# Side-chain swaps in a minibinder against a glyoxalase-family protein

This site posed a problem of mixed chemistry: nonpolar side chains lay among acidic and basic ones, across helices and neighbouring loops. A binder had to cover the greasy surface while leaving the charges with partners or access to water. The target was a glyoxalase/bleomycin resistance/dioxygenase superfamily protein from the Brucella/Ochrobactrum group.

Target sequence: MNIIAHVEIPVTDIDRAIAFYSDVFRVGFGKIAEIHGNRMAYFPFEEGKEGASCALAEGEVYVPTVNGAIIYFSVTDIDAVIARATAIGSDLLFPKTALPDGGFVAEILDSEGNRIAIQQL

Starting minibinder, 68 residues: NKTVVFEVEVQGELLEVELNYYEDNGFLVFYGYSEEYDRYVAIVAKDLEEAREKAQEKLQELFEELSR

Here is the predicted structure of the unmutated complex.
Amino acid sequence: MNIIAHVEIPVTDIDRAIAFYSDVFRVGFGKIAEIHGNRMAYFPFEEGKEGASCALAEGEVYVPTVNGAIIYFSVTDIDAVIARATAIGSDLLFPKTALPDGGFVAEILDSEGNRIAIQQL
Amino acid sequence: NKTVVFEVEVQGELLEVELNYYEDNGFLVFYGYSEEYDRYVAIVAKDLEEAREKAQEKLQELFEELSR
């Protein structure tokens, strides 16, 4: 069993974060949920597929950081993702790098100031 | 509060999309929620022309998704 069940990405401006993640990763978000004074926007999630559920989370305890846990996003075209991110002002923090076992990784700064990783296998 | 209405064409039909927007760090951030499609539309763009192009793309993708 993979023990990571859910991930929450801290954001300070959830509208800006939805714009960033939807543009960069070409994903859609539903209605923003309000839970105990926090605002949550959920990434698409399909039961029975690999990966944890994930949400963009805005609220007092959700403070973005470049020095936190690094979330790896699986993508099919890492070059396109990097290009879309840099086109809207994202910094490339770790350049596209080949992995020893095949594939590529890069790290970028999201709209909120989090360091995130992009992985193409 | 600034708003804009984009006129976009999807599958031969003309649709209007009303979005709120603000300036952020040299870009414009557009956002709005569609209850009909249960979709939060958000766009980052340099100007209104680029925003309209992105809105067109997002609505085309949404239509294709819902038409399956």
């Amino acid at each position: 069993m993979n023990i990571i069940a859910h991930v929450e990405i801290p954001v300070t401006d959830i509208d800006r974060a939805i714009a960033f993640y939807s543009d960069v990763f070409r994903v859609g978000f539903g209605k923003i949920a309000e839970i105990h004074g926090n605002r949550m926007a959920y990434f698409p999630f399909e039961e029975g597929k690999e990966g944890a559920s994930c949400a963009l989370a805005e609220g007092e305890v959700y403070v973005p950081t470049v020095n936190g846990a690094i979330i790896y996003f699986s993508v099919t075209d890492i070059d396109a993702v990097i290009a879309r991110a840099t086109a809207i002002g994202s910094d490339l923090l770790f350049p596209k790098t080949a992995l020893p076992d095949g594939g590529f990784v890069a790290e970028i700064l999201d709209s909120e100031g989090n360091r995130i990783a992009i992985q193409q296998l | 509060n600034k708003t804009v209405v984009f006129e976009v064409e999807v599958q031969g039909e003309l649709l209007e999309v009303e979005l709120n927007y603000y300036e952020d760090n040299g870009f414009l951030v557009f956002y709005g929620y569609s209850e009909e499609y249960d979709r939060y539309v958000a766009i980052v763009a340099k100007d209104l022309e680029e925003a309209r192009e992105k809105a067109q793309e997002k609505l085309q993708e949404l239509f294709e998704e819902l038409s399956r």

All structures and binding changes here were computed, and none was checked by experiment. Each candidate carried one swap and was compared with the reference, meaning the best design so far, initially the starting sequence.

## A42V

Binder A42, on strand 4, rested against I18 and A19 in a target helix. Swapping it for valine was predicted to weaken binding greatly.

The candidate could not be placed reliably on the target, so there were no new contacts to inspect. Valine branches right beside the backbone, and its extra methyl groups may have held the sheet away from the helix. Alanine stayed.

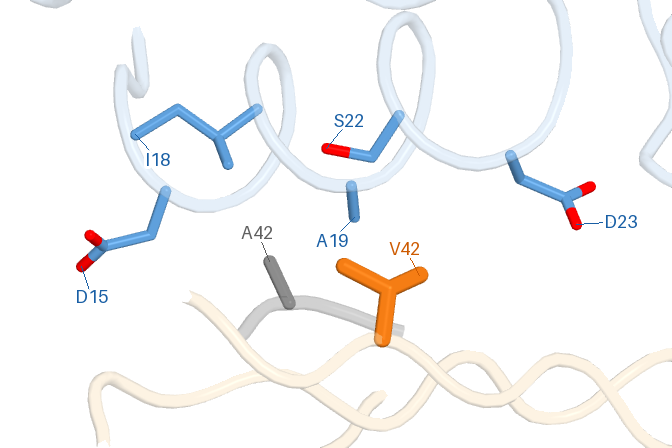
A42V near target I18, A19 and S22, with the old side chain in gray, the new one in orange and target residues in blue. Throughout, dashed lines are the polar contacts of just the one model drawn; only those that persist from model to model count as bonds in the text.

## D24W

On strand 2, binder D24 formed a salt bridge with target R16. Comment on D24W: it seemed not to matter for predicted binding.

The tryptophan lay against target R16 and S111. An aromatic face can suit an arginine, so the new packing may have roughly repaid the lost charge pair. The reference kept D24.

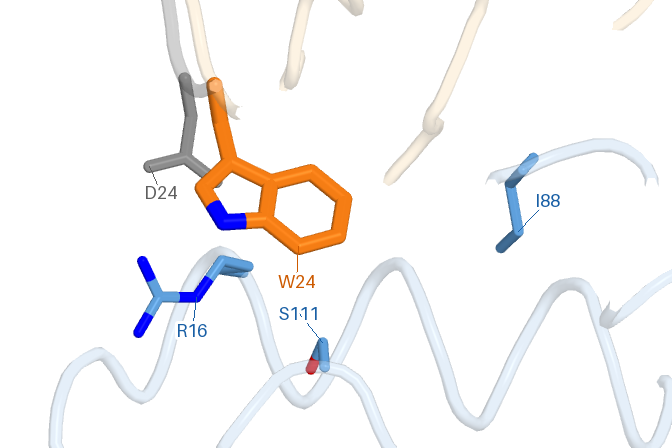
D24W with target R16, I88 and S111.

## A42R

This candidate put a long, positive arginine where binder A42 had touched target I18 and A19. My read on A42R: probably a large loss in predicted affinity.

No dependable binding geometry emerged. Arginine likely needed more room than was available, and a nonpolar contact would offer its charge little compensation. The swap was dropped.

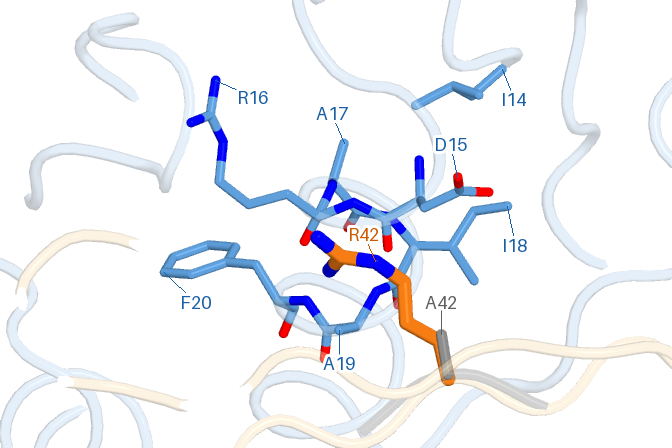
A42R laid onto the earlier design's pose, near target D15, R16, I18 and A19.

## Y22S

Binder Y22, on strand 2, made a hydrogen bond to target loop residue D13. The swap to serine weakened computed binding.

S22 had no lasting contact with the target. Elsewhere, binder V29 lost its packing against target R16, while binder F27 picked up target A87. Serine retained a hydroxyl but was presumably too short to deliver it to D13. Tyrosine was retained.

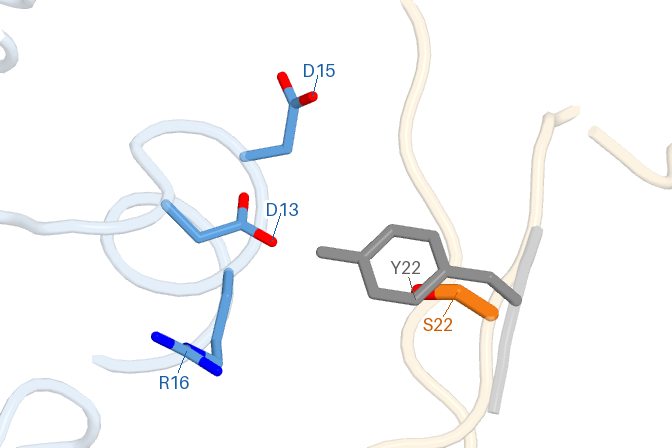
Y22S with target D13, D15 and R16.

## A42M

Flexible, nonpolar methionine replaced binder A42 at its contact with target I18 and A19. Note on A42M: it seemed to hurt predicted binding badly.

The model gave no trustworthy complex. Methionine was chemically compatible with those neighbours and lacked valine's branching, which pointed to size as the likely difficulty. The reference was unchanged.

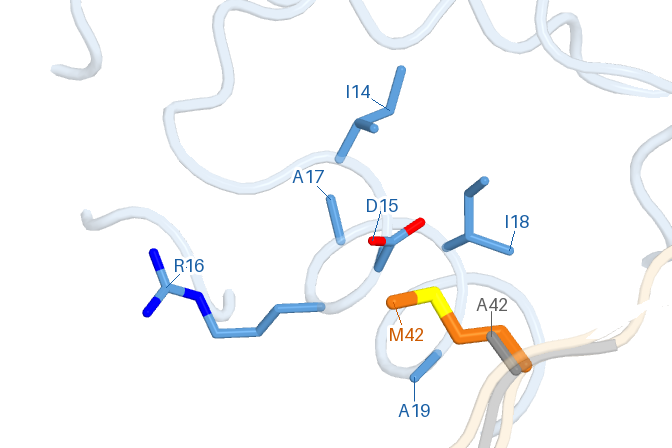
A42M superimposed on the earlier design's pose, beside target D15, I18 and A19.

## D38K

Binder D38, on strand 4, hydrogen-bonded to the backbone of target K31. I read the charge reversal D38K as a probable loss in modelled affinity.

The lysine only grazed target G30. A carboxylate can accept a hydrogen bond from a backbone NH and an ammonium group cannot, which plausibly explained the loss. Aspartate stayed.

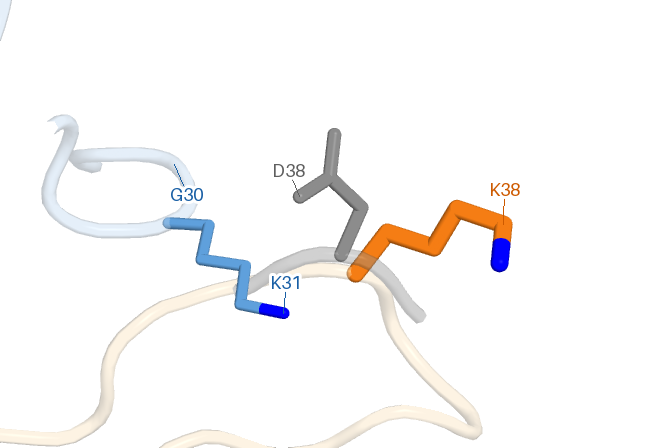
D38K beside target G30 and K31.

## Q11R

Binder Q11 sat in a loop with no persistent target contact. Changing it to arginine had essentially no effect on predicted binding.

R11 found no steady partner either, as might be expected away from the interface. Binder F27 lost its contact with target G89, at no evident cost. The swap was not carried forward.

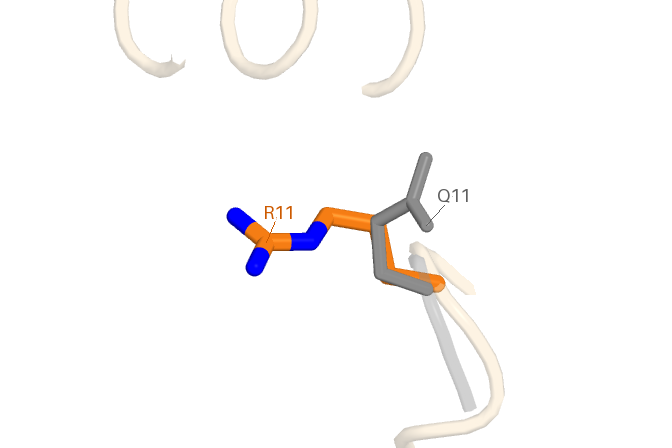
Q11R, with no target residue near enough to be drawn.

## A42Y

Here a tyrosine ring took the place of the binder A42 methyl that met target I18 and A19. Comment on A42Y: it appeared to hurt computed binding severely.

No convincing bound arrangement was found. As with valine, arginine and methionine, the simplest inference was crowding between sheet and helix. The reference kept alanine.

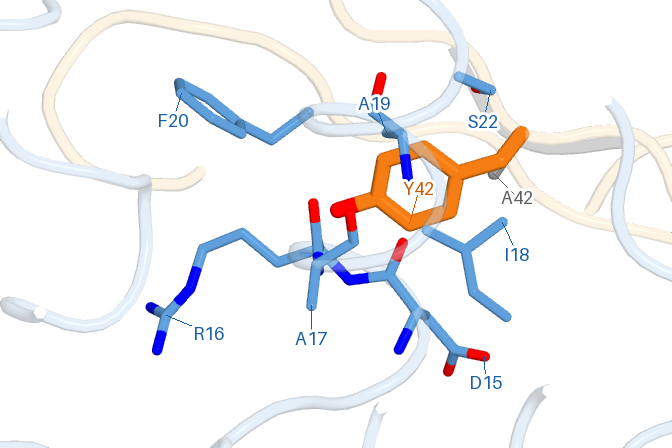
A42Y placed on the earlier design's pose, among target D15, I18, A19 and S22.

## K54N

From helix 1, binder K54 formed a salt bridge with target D23. My read on K54N: probably a steep drop in predicted affinity.

The candidate's position on the target was uncertain, so contacts could not establish the cause. Shorter, neutral asparagine could not reproduce the charge pair, and binder K58, which also paired with D23 in the reference, was apparently not enough alone. Lysine stayed.

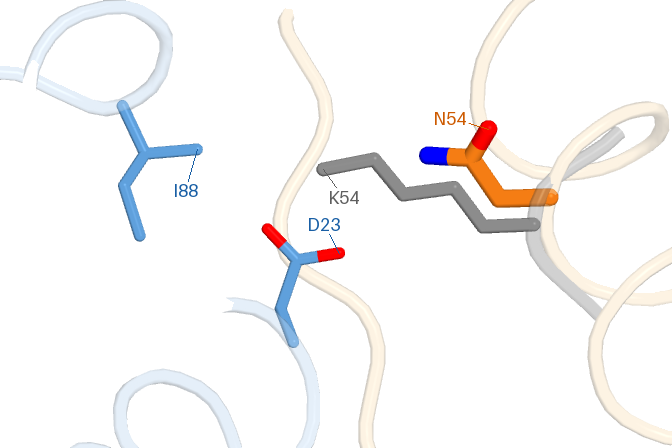
K54N with target D23 and I88.

## R39Y

Binder R39, on strand 4, lay against target loop residue G28. The swap to tyrosine was predicted to improve binding.

Y39 only brushed target G28 and F29, so its contacts did not explain the gain. Tyrosine generally suits β-strands and may have steadied this one, but that remained conjecture. This candidate became the reference.

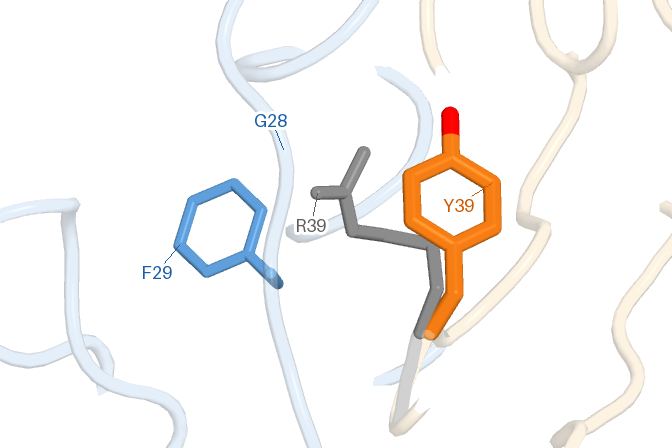
R39Y beside target G28 and F29.

## E61D

Binder E61, on helix 1, made a salt bridge with target R26. Note on E61D: the shortening seemed to make little difference to modelled binding.

D61 still paired with R26, whose flexible side chain probably accommodated the shorter acid. The reference retained E61 alongside Y39.

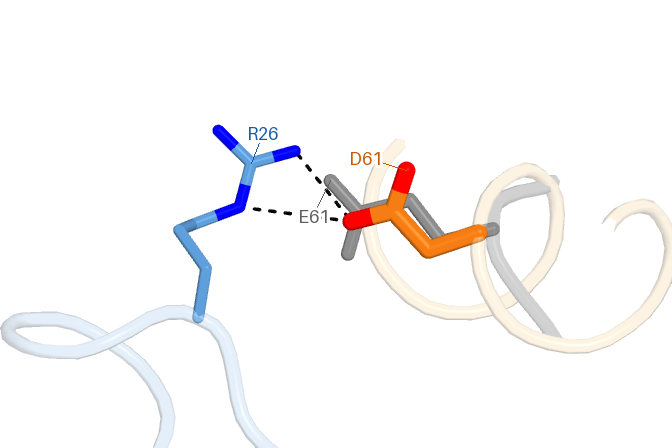
E61D with target R26.

## Y40L

Binder Y40, on strand 4, hydrogen-bonded to target D15 and nestled against D15, I18, F29 and I32. Its backbone also hydrogen-bonded to that of target F29. The leucine swap sharply weakened predicted binding.

L40 kept the backbone bond and the contacts with I18 and I32, but lost D15 and the packing against F29. Binder K58 also lost its hydrogen bond to target S22. Nonpolar bulk alone seemed insufficient, although this swap could not separate the ring's contribution from the hydroxyl's. Tyrosine stayed.

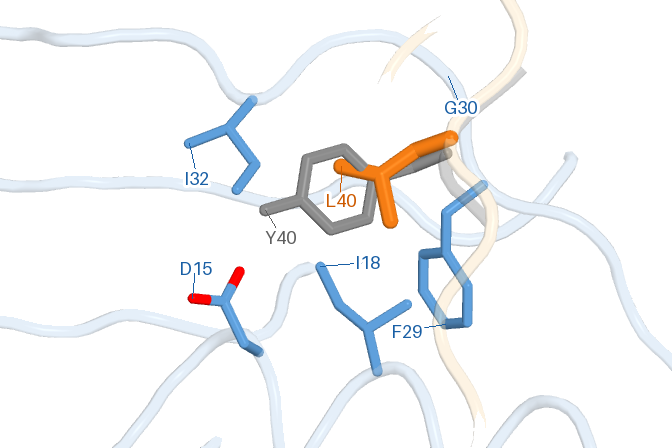
Y40L among target D15, I18, F29 and I32.

## Y33D

On strand 3, binder Y33 leaned against target K31. Comment on Y33D: it seemed to hurt predicted binding a great deal.

Despite its opposite charge, D33 did not settle against K31 or any other target residue. Binder D38 lost its bond to the K31 backbone, and binder Y40 stopped packing against target F29. The ring may have helped seat this whole stretch of target loop. The swap was discarded.

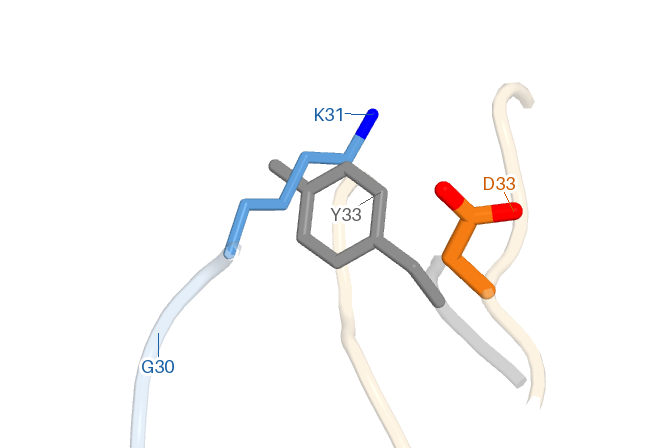
Y33D near target G30 and K31.

## V44I

Binder V44, on strand 4, touched target A19 and I88. My read on V44I: probably a gain in computed affinity.

Isoleucine preserved those contacts and also reached target F20. Its extra carbon likely filled spare nonpolar space while keeping the β-branched shape that suits a strand. This candidate, carrying R39Y and V44I, became the reference.

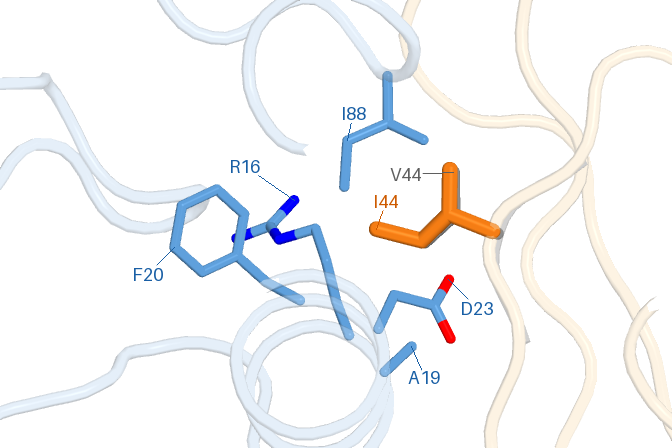
V44I among target A19, F20 and I88.

## A42D

Aspartate replaced binder A42 against target I18 and A19, now with Y39 and I44 present. A42D was predicted to weaken binding drastically.

The complex could not be modelled with confidence. Aspartate probably added the cost of burying a charge to the crowding suspected for the other replacements. Alanine remained.

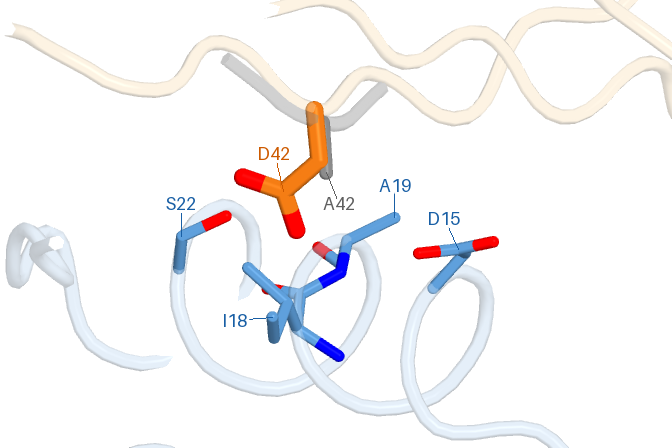
A42D near target D15, I18, A19 and S22.

## E61D with I44 present

In this reference, binder E57 and E61 on helix 1 both formed salt bridges with target R26. Note on E61D in this setting: it again seemed not to matter for predicted binding.

D61 held its salt bridge, while that of E57 disappeared. A single acidic partner may have been sufficient for R26. The reference kept glutamate.

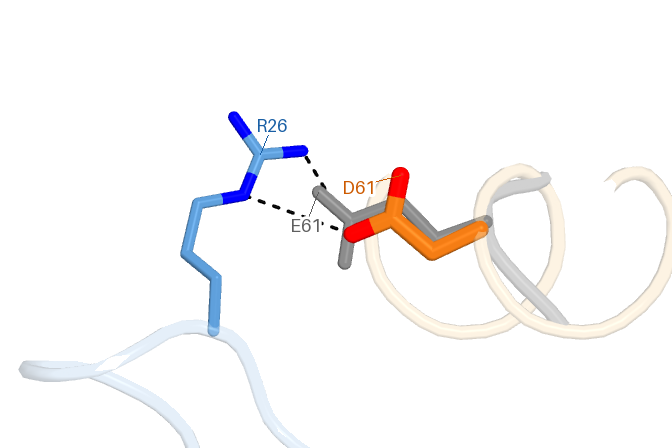
E61D shown beside target R26.

## The design with R39Y and V44I

The best design overall carried R39Y and V44I. Its predicted binding was far better than that of the start, and its interface was modelled with confidence.

Final sequence: NKTVVFEVEVQGELLEVELNYYEDNGFLVFYGYSEEYDYYVAIIAKDLEEAREKAQEKLQELFEELSR

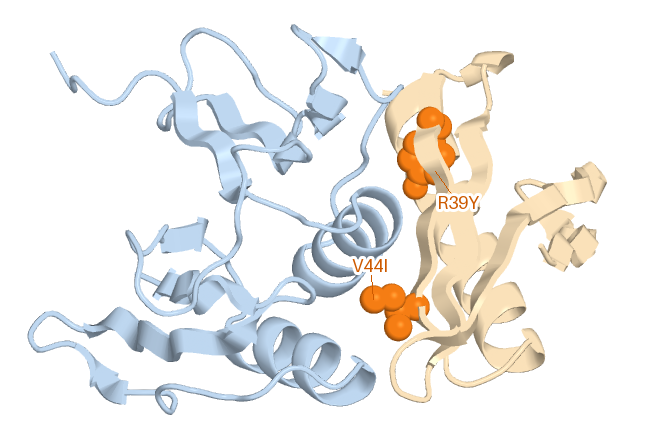
The whole final complex, with the target in pale blue, the binder in pale orange and the side chains changed by R39Y and V44I as orange spheres.

## What this target wanted from a binder

Against the target's helices, the predictions favored closely fitted nonpolar side chains. Binder position 42 needed to stay small over target I18 and A19, since every replacement for alanine was larger and fared far worse. Position 44 had more room, and isoleucine was preferred to valine against target A19, F20 and I88.

Along the target's loops, the predictions favored aromatic rings and well-placed hydrogen bonds: binder Y40 spanning target F29, I32 and the helical D15, binder Y33 against target K31, binder D38 at that lysine's backbone, and binder Y22 reaching target D13. Tyrosine also outranked arginine at binder position 39, for unclear reasons.

Among the charge pairs, the models depended most on binder K54 opposite target D23. Either acid served at binder position 61, and position 24 tolerated tryptophan. The changes to avoid, by these predictions, were enlarging binder A42, trading the tyrosines at 22, 33 or 40 for smaller side chains, reversing the charge of D38, and replacing K54 with a short, neutral residue.